The target is the Peptidase C39 domain-containing protein from Ruminococcus gnavus.

Target sequence: MFQKKVHYVSQLGSMDCGIACLTMILNYYGCKSDIVDIGAEIQIGRDGMTLAQMKKIAEKHGFKFAAYQYNHEEKNLIEYLPAILCNDSHYVVVDKTKKKGKYILFDPANGRRVVDFLELRNGYKDISCVRYSK

Starting binder: MSLRELLRRLNPSMDEEDLDLIVEVIEEQDEEERKKIIKKLEKADKNRLEEPYVQFEAKASKEDRKRLKALGWDVDVDAEDGIVEIEIAVDVN

Modelled complex:
Amino acid sequence: MFQKKVHYVSQLGSMDCGIACLTMILNYYGCKSDIVDIGAEIQIGRDGMTLAQMKKIAEKHGFKFAAYQYNHEEKNLIEYLPAILCNDSHYVVVDKTKKKGKYILFDPANGRRVVDFLELRNGYKDISCVRYSK
Amino acid sequence: MSLRELLRRLNPSMDEEDLDLIVEVIEEQDEEERKKIIKKLEKADKNRLEEPYVQFEAKASKEDRKRLKALGWDVDVDAEDGIVEIEIAVDVN
Repeated sequence: MFQKKVHYVSQLGSMDCGIACLTMILNYYGCKSDIVDIGAEIQIGRDGMTLAQMKKIAEKHGFKFAAYQYNHEEKNLIEYLPAILCNDSHYVVVDKTKKKGKYILFDPANGRRVVDFLELRNGYKDISCVRYSK
Repeated sequence: MSLRELLRRLNPSMDEEDLDLIVEVIEEQDEEERKKIIKKLEKADKNRLEEPYVQFEAKASKEDRKRLKALGWDVDVDAEDGIVEIEIAVDVN
């Protein structure tokens, strides 16, 4: 049975948060590749994985990649979950919960936590959402 | 460990009103069903690294279904059999 839940992937090294987040999203949509497989598809530079590299890999796996600015409006964020959020140095995956206003944060470096929207607004840009189709 | 403490362990940021109502709903199940739910919650606590959610079914009055919905839970108020699925996100840290 195909699960509609994000499953946590820890980063392998300090620069692998983007690869881990992309792996979580691709696995959510049915891709069976793990973080080692996804990481082998690309050589990341000193500054980590870029959104352009994420797009290239997603498209190779048959998925559209799109980034949306949600303007820190909660209703606009919800439309595209699960999604990748970022700040200047880090990537995380966010998914909704069955409780309005509560989100689950899959942080490749720090584990999984339940957070409210204010924490997302304060900690991350207003900001890339990733939407896939097959 | 009490049911309330177990739920708080699974989801440390759960609002007090949510916790009160979910405890009430679980305690209102017959003994067999209540034990099944508690066992699921205990298993989720043991497996918290692997499983981001624990789900269970409970029979709930229409009033309780409306209360859950009013608090922001995604439940079917008009469920034909009166059974709702409650899903609790599980925190690891």

Every structure here is a computed model and every binding outcome a prediction, with nothing measured.

## Positions 87 and 91

What happens when the binder takes Glu87 to Tyr and Asp91 to Ile together?

The pair is predicted to diminish binding greatly, so the starting design remains the parent, the best design so far. In it, Glu87 forms a salt bridge with target Lys5, while Asp91 lies against target Arg113. The variant cannot be placed reliably. Removing acids beside basic residues may be the cause, but neither substitution is isolated.

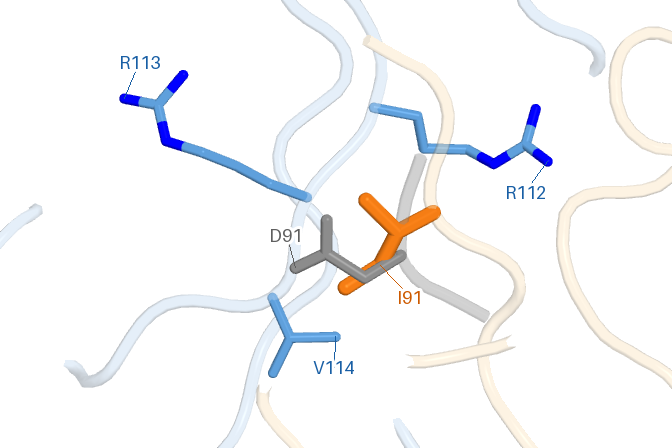
Binder Asp91 to Ile near target Arg112, Arg113 and Val114, with the old side chain gray, the new one orange and target residues blue. These views use one predicted model apiece and draw its polar contacts as dashes; a bond that most other predictions lack is treated as absent in the text.

## Position 74

How does Asp74 to Glu in a binder loop fare?

It ranks about level with the parent and is not kept. Either acid rests against target Lys98 and shares a backbone hydrogen bond with it, but the longer glutamate lacks aspartate's salt bridge. New contacts from binder Gln55 and Glu85 to target Phe2 may compensate.

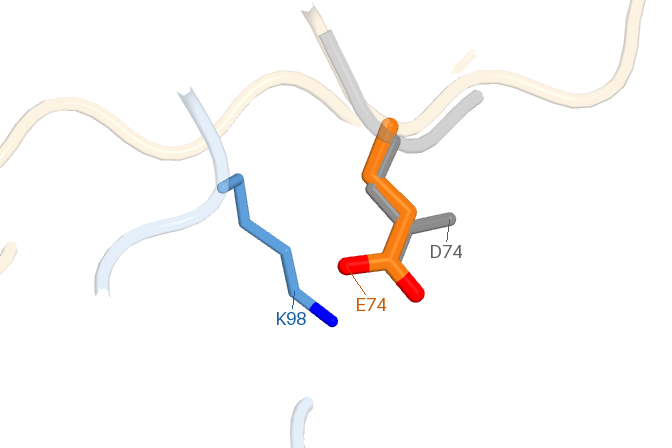
Binder Asp74 to Glu beside target Lys98.

## Position 13

What does Ser13 to Asp do for the binder?

The result is a predicted loss, and serine stays. Both versions of this loop residue only graze target Lys102 and Val114, so the added charge finds no salt bridge. Binder Ala89 also leaves target Thr97, but the contacts do not clearly explain the loss.

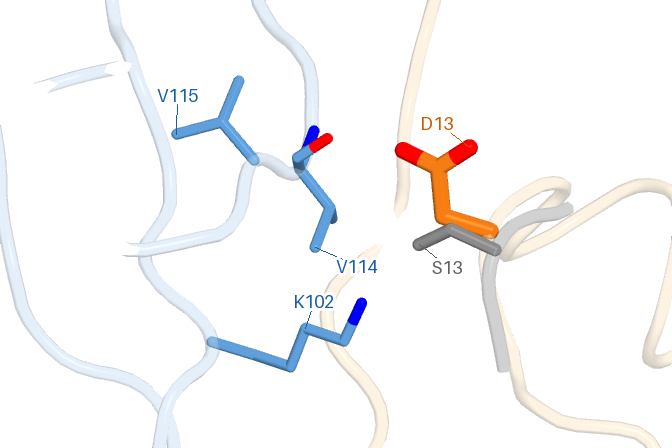
Binder Ser13 to Asp near target Lys102, Val114 and Val115.

## Positions 71 and 91

Where does a binder with Leu71 to Pro and Asp91 to Tyr rank?

It ranks far lower and is discarded. The parent's Leu71 backbone hydrogen-bonds to target Lys99, and its Asp91 to the backbone of target Val114; the variant yields no trustworthy complex. Proline may distort the fourth helix, or tyrosine may fit poorly at loop position 91.

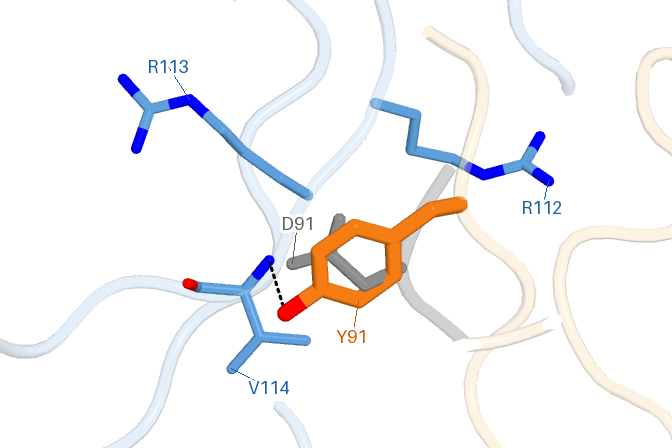
Binder Asp91 to Tyr with target Arg112, Arg113 and Val114.

## Position 49

What follows from Leu49 to Ala in the binder's third helix?

Predicted binding is essentially unchanged, and the parent stands. Leucine and alanine both just brush target Arg112, suggesting that there is little packing to lose. Elsewhere, the binder's Ser13 backbone gains a hydrogen bond to target Lys102.

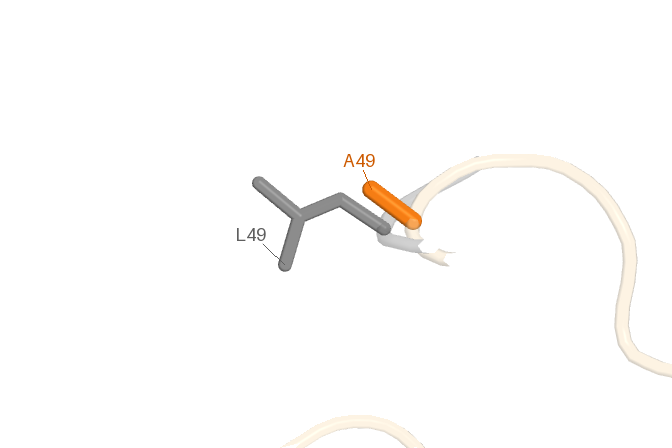
A close view of binder Leu49 to Ala.

## Positions 48 and 71

How does the binder respond to Arg48 to Phe plus Leu71 to Ile?

The variant is comparable by the score, and neither substitution is retained. These helical positions keep their hydrogen bonds to target Arg112 and Lys99, respectively. Both bonds use the binder's backbone, which probably explains why the side chains can change.

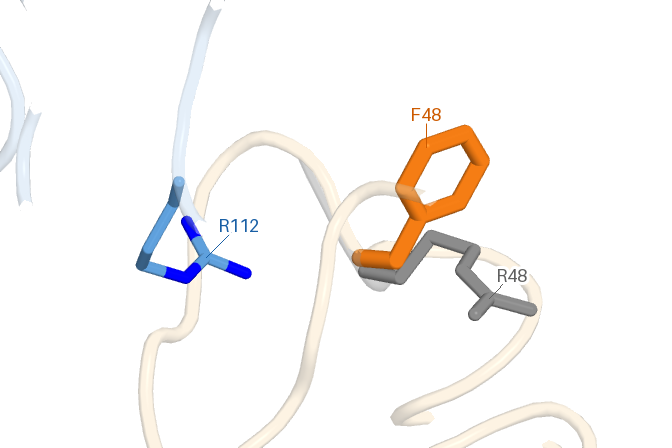
Binder Arg48 to Phe beside target Arg112.

## Position 11

What is the effect of Asn11 to Gln in a binder loop?

It is predicted to boost binding, and this variant becomes the parent. Asparagine scarcely reaches target Val114, whereas glutamine packs against it. The extra methylene plausibly supplies the reach to this nonpolar side chain. The gain comes even though binder Ala89 loses contact with target Thr97.

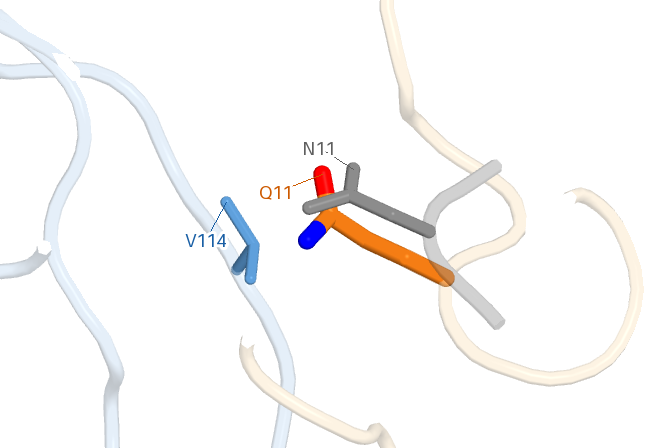
Binder Asn11 to Gln beside target Val114.

## Positions 51 and 91

With Gln11 in place, what do Glu51 to Asp and Asp91 to Glu bring?

Together they bring a predicted gain, and both loop substitutions join the parent. Position 51 keeps its backbone hydrogen bond to target Arg112. Glu91 preserves aspartate's contacts and adds packing against target Val114, although binder Trp73 and Val92 stop packing against target Lys98 and Arg112, respectively. Longer reach with the same charge may help at 91, but the two substitutions' effects cannot be separated.

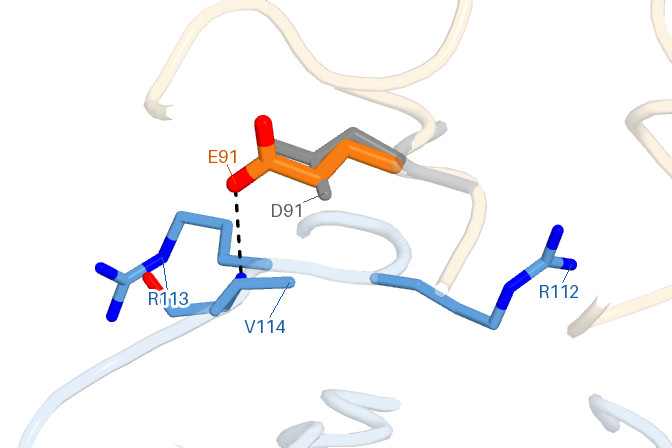
Binder Asp91 to Glu with target Arg112, Arg113 and Val114.

## Position 18

How does Asp18 to Lys in the binder's second helix compare?

It is far inferior by the score and is dropped. Asp18 lies against target Lys99 and forms a salt bridge with it; with lysine, no dependable arrangement emerges. The charge reversal likely turns attraction into repulsion at this lysine-rich target loop.

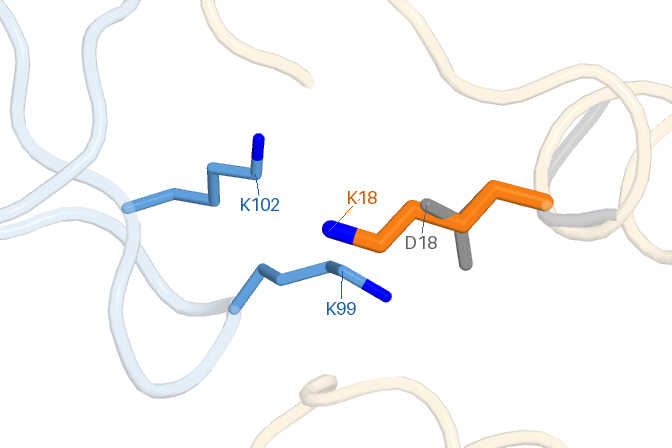
Binder Asp18 to Lys, laid onto the parent's pose, near target Lys99 and Lys102.

## Position 49 again

What does Leu49 to Tyr change?

The ranking hardly moves, so leucine stays. In the current parent, the Leu49 backbone hydrogen-bonds to target Arg112. Tyrosine only skims that arginine, while binder Val92 regains its packing there, perhaps an even trade.

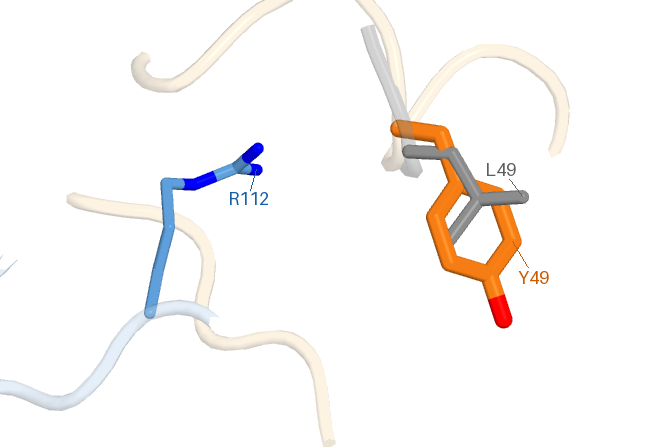
Binder Leu49 to Tyr near target Arg112.

## Position 48

Where does Arg48 to Leu leave the binder?

It roughly ties with the parent and is not adopted. The backbone hydrogen bond from position 48 to target Arg112 survives, as it does with phenylalanine. Binder Leu49 loses its own bond to that arginine, and binder Trp73 recovers contact with target Lys98.

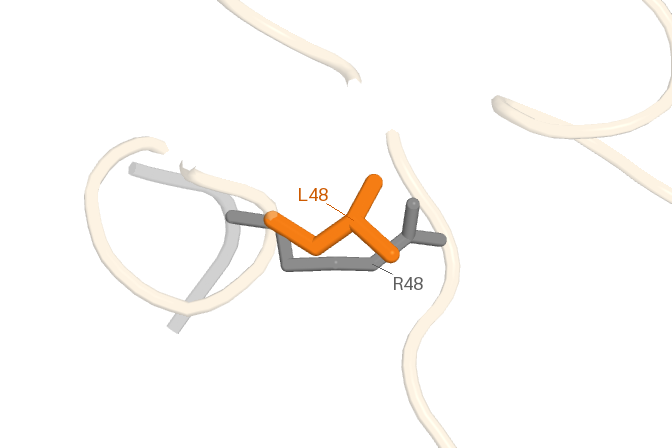
A close view of binder Arg48 to Leu.

## Position 15

What comes of Asp15 to Glu in a binder loop?

No appreciable gain or loss is predicted, and the parent is kept. Aspartate sits at the fringe of target Lys99 and Lys102, while glutamate reaches the latter to form a salt bridge. The cost of ordering and desolvating flexible charged side chains may cancel the attraction.

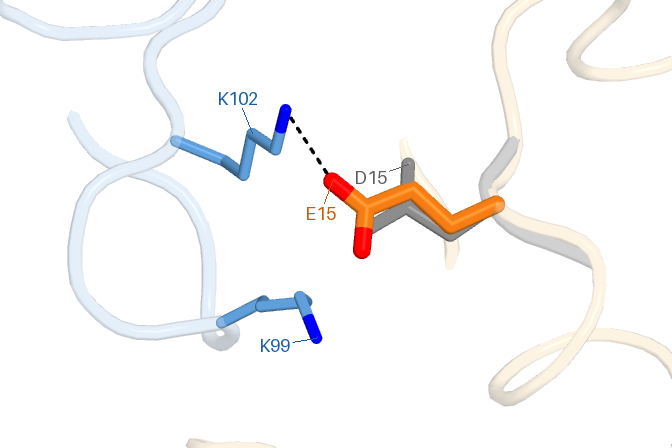
Binder Asp15 to Glu near target Lys99 and Lys102.

## Positions 48 and 49

How do Arg48 to Leu and Leu49 to Tyr behave in combination?

They are neutral by the score, and neither carries forward. As in the single variants, binder position 48 keeps its backbone bond to target Arg112 while position 49 loses its own. Side-chain identity seems to matter little here.

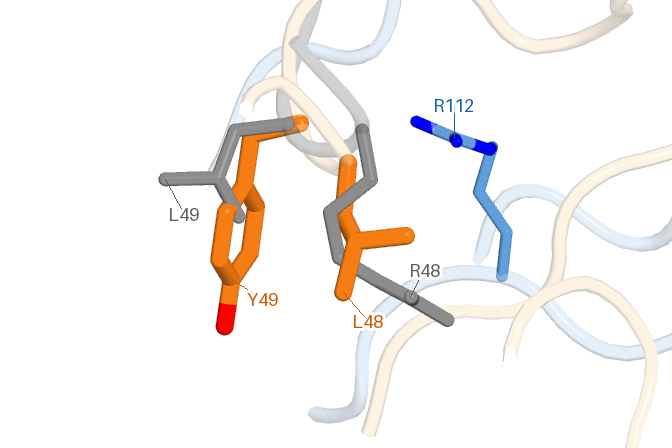
Binder Arg48 to Leu and Leu49 to Tyr with target Arg112.

## Position 13 again

What happens with Ser13 to Trp?

A large predicted loss follows, leaving the parent in place. Serine lightly touches target Val114, whereas tryptophan makes no consistent target contact. At target Arg112, binder Leu49 loses its hydrogen bond and binder Val92 gains packing. Since aspartate also ranks lower, this loop may need a small, neutral residue to hold its shape.

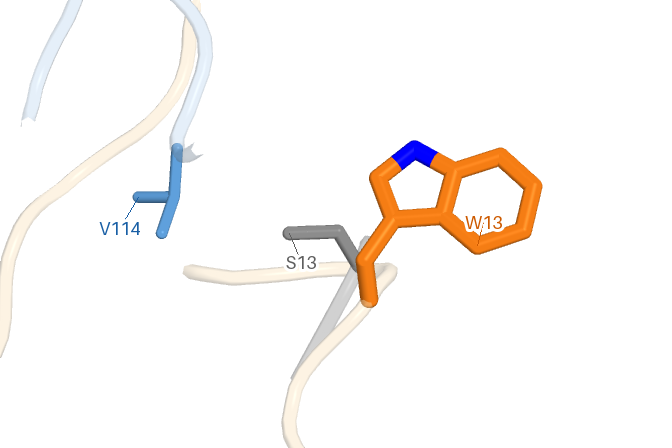
Binder Ser13 to Trp near target Val114.

## Position 50

How does Glu50 to Lys in the binder's third helix rank?

It ranks alongside the parent, which is retained. Either residue hydrogen-bonds to target His7 through its backbone. Unlike binder Asp18, this acid has no salt bridge to the target, which may be why reversing its charge is tolerated.

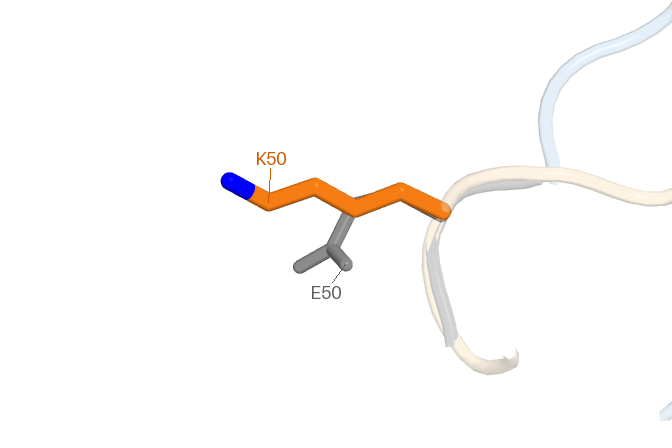
A close view of binder Glu50 to Lys.

## Positions 11 and 55

What results from Gln11 to Asn together with Gln55 to Tyr?

The combination is predicted to diminish binding and is set aside. Tyr55, on the binder's first strand, packs against target Phe2, where glutamine has no lasting contact. However, binder Asn11 falls back from target Val114, and binder Glu91 loses its hydrogen bond to that valine's backbone. This fits the earlier benefit of Gln11, though Tyr55 may contribute to the loss.

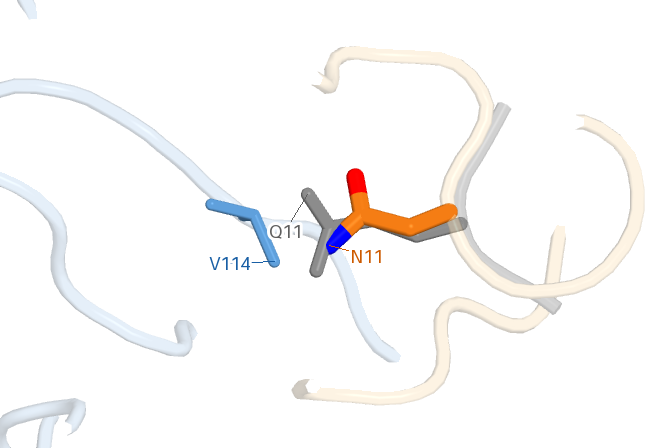
Binder Gln11 to Asn beside target Val114.

## What the predictions favor

The best design carries Asn11 to Gln, Glu51 to Asp and Asp91 to Glu. It ranks far higher than the start, with a confidently modeled interface.

Final binder: MSLRELLRRLQPSMDEEDLDLIVEVIEEQDEEERKKIIKKLEKADKNRLEDPYVQFEAKASKEDRKRLKALGWDVDVDAEDGIVEIEIAVEVN

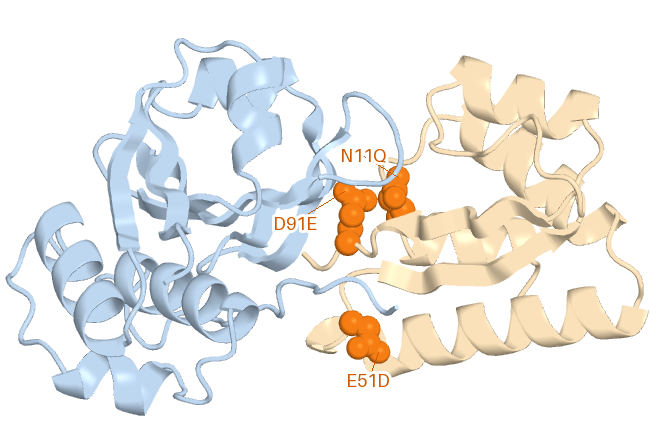
The final complex, with the target pale blue, the binder pale orange and side chains that differ from the start as orange spheres.

Against this lysine- and arginine-rich site, the predictions favor well-placed acids and enough reach to pack. Binder Asp18 and Asp74 pair with target Lys99 and Lys98, respectively, though glutamate is tolerated at 74. Binder Gln11 and Glu91 both reach target Val114, with the clearer evidence for Gln11.

Binder Pro52 lies against target Phe106 and Arg112, binder Tyr53 against target Lys5 and Ile104, and binder Trp73 against target Lys99. These rings supply packing, but alternatives are untested. Binder positions 48 to 51, 71, 72, 90 and 92 bond through their backbones, and 48 to 50 accept quite different side chains without predicted benefit.

The predictions favor keeping a small, neutral serine at binder position 13 and avoiding a positive charge at 18. On the less certain evidence of paired substitutions, they also disfavor proline at 71 and hydrophobic or aromatic replacements for the acids at 87 and 91.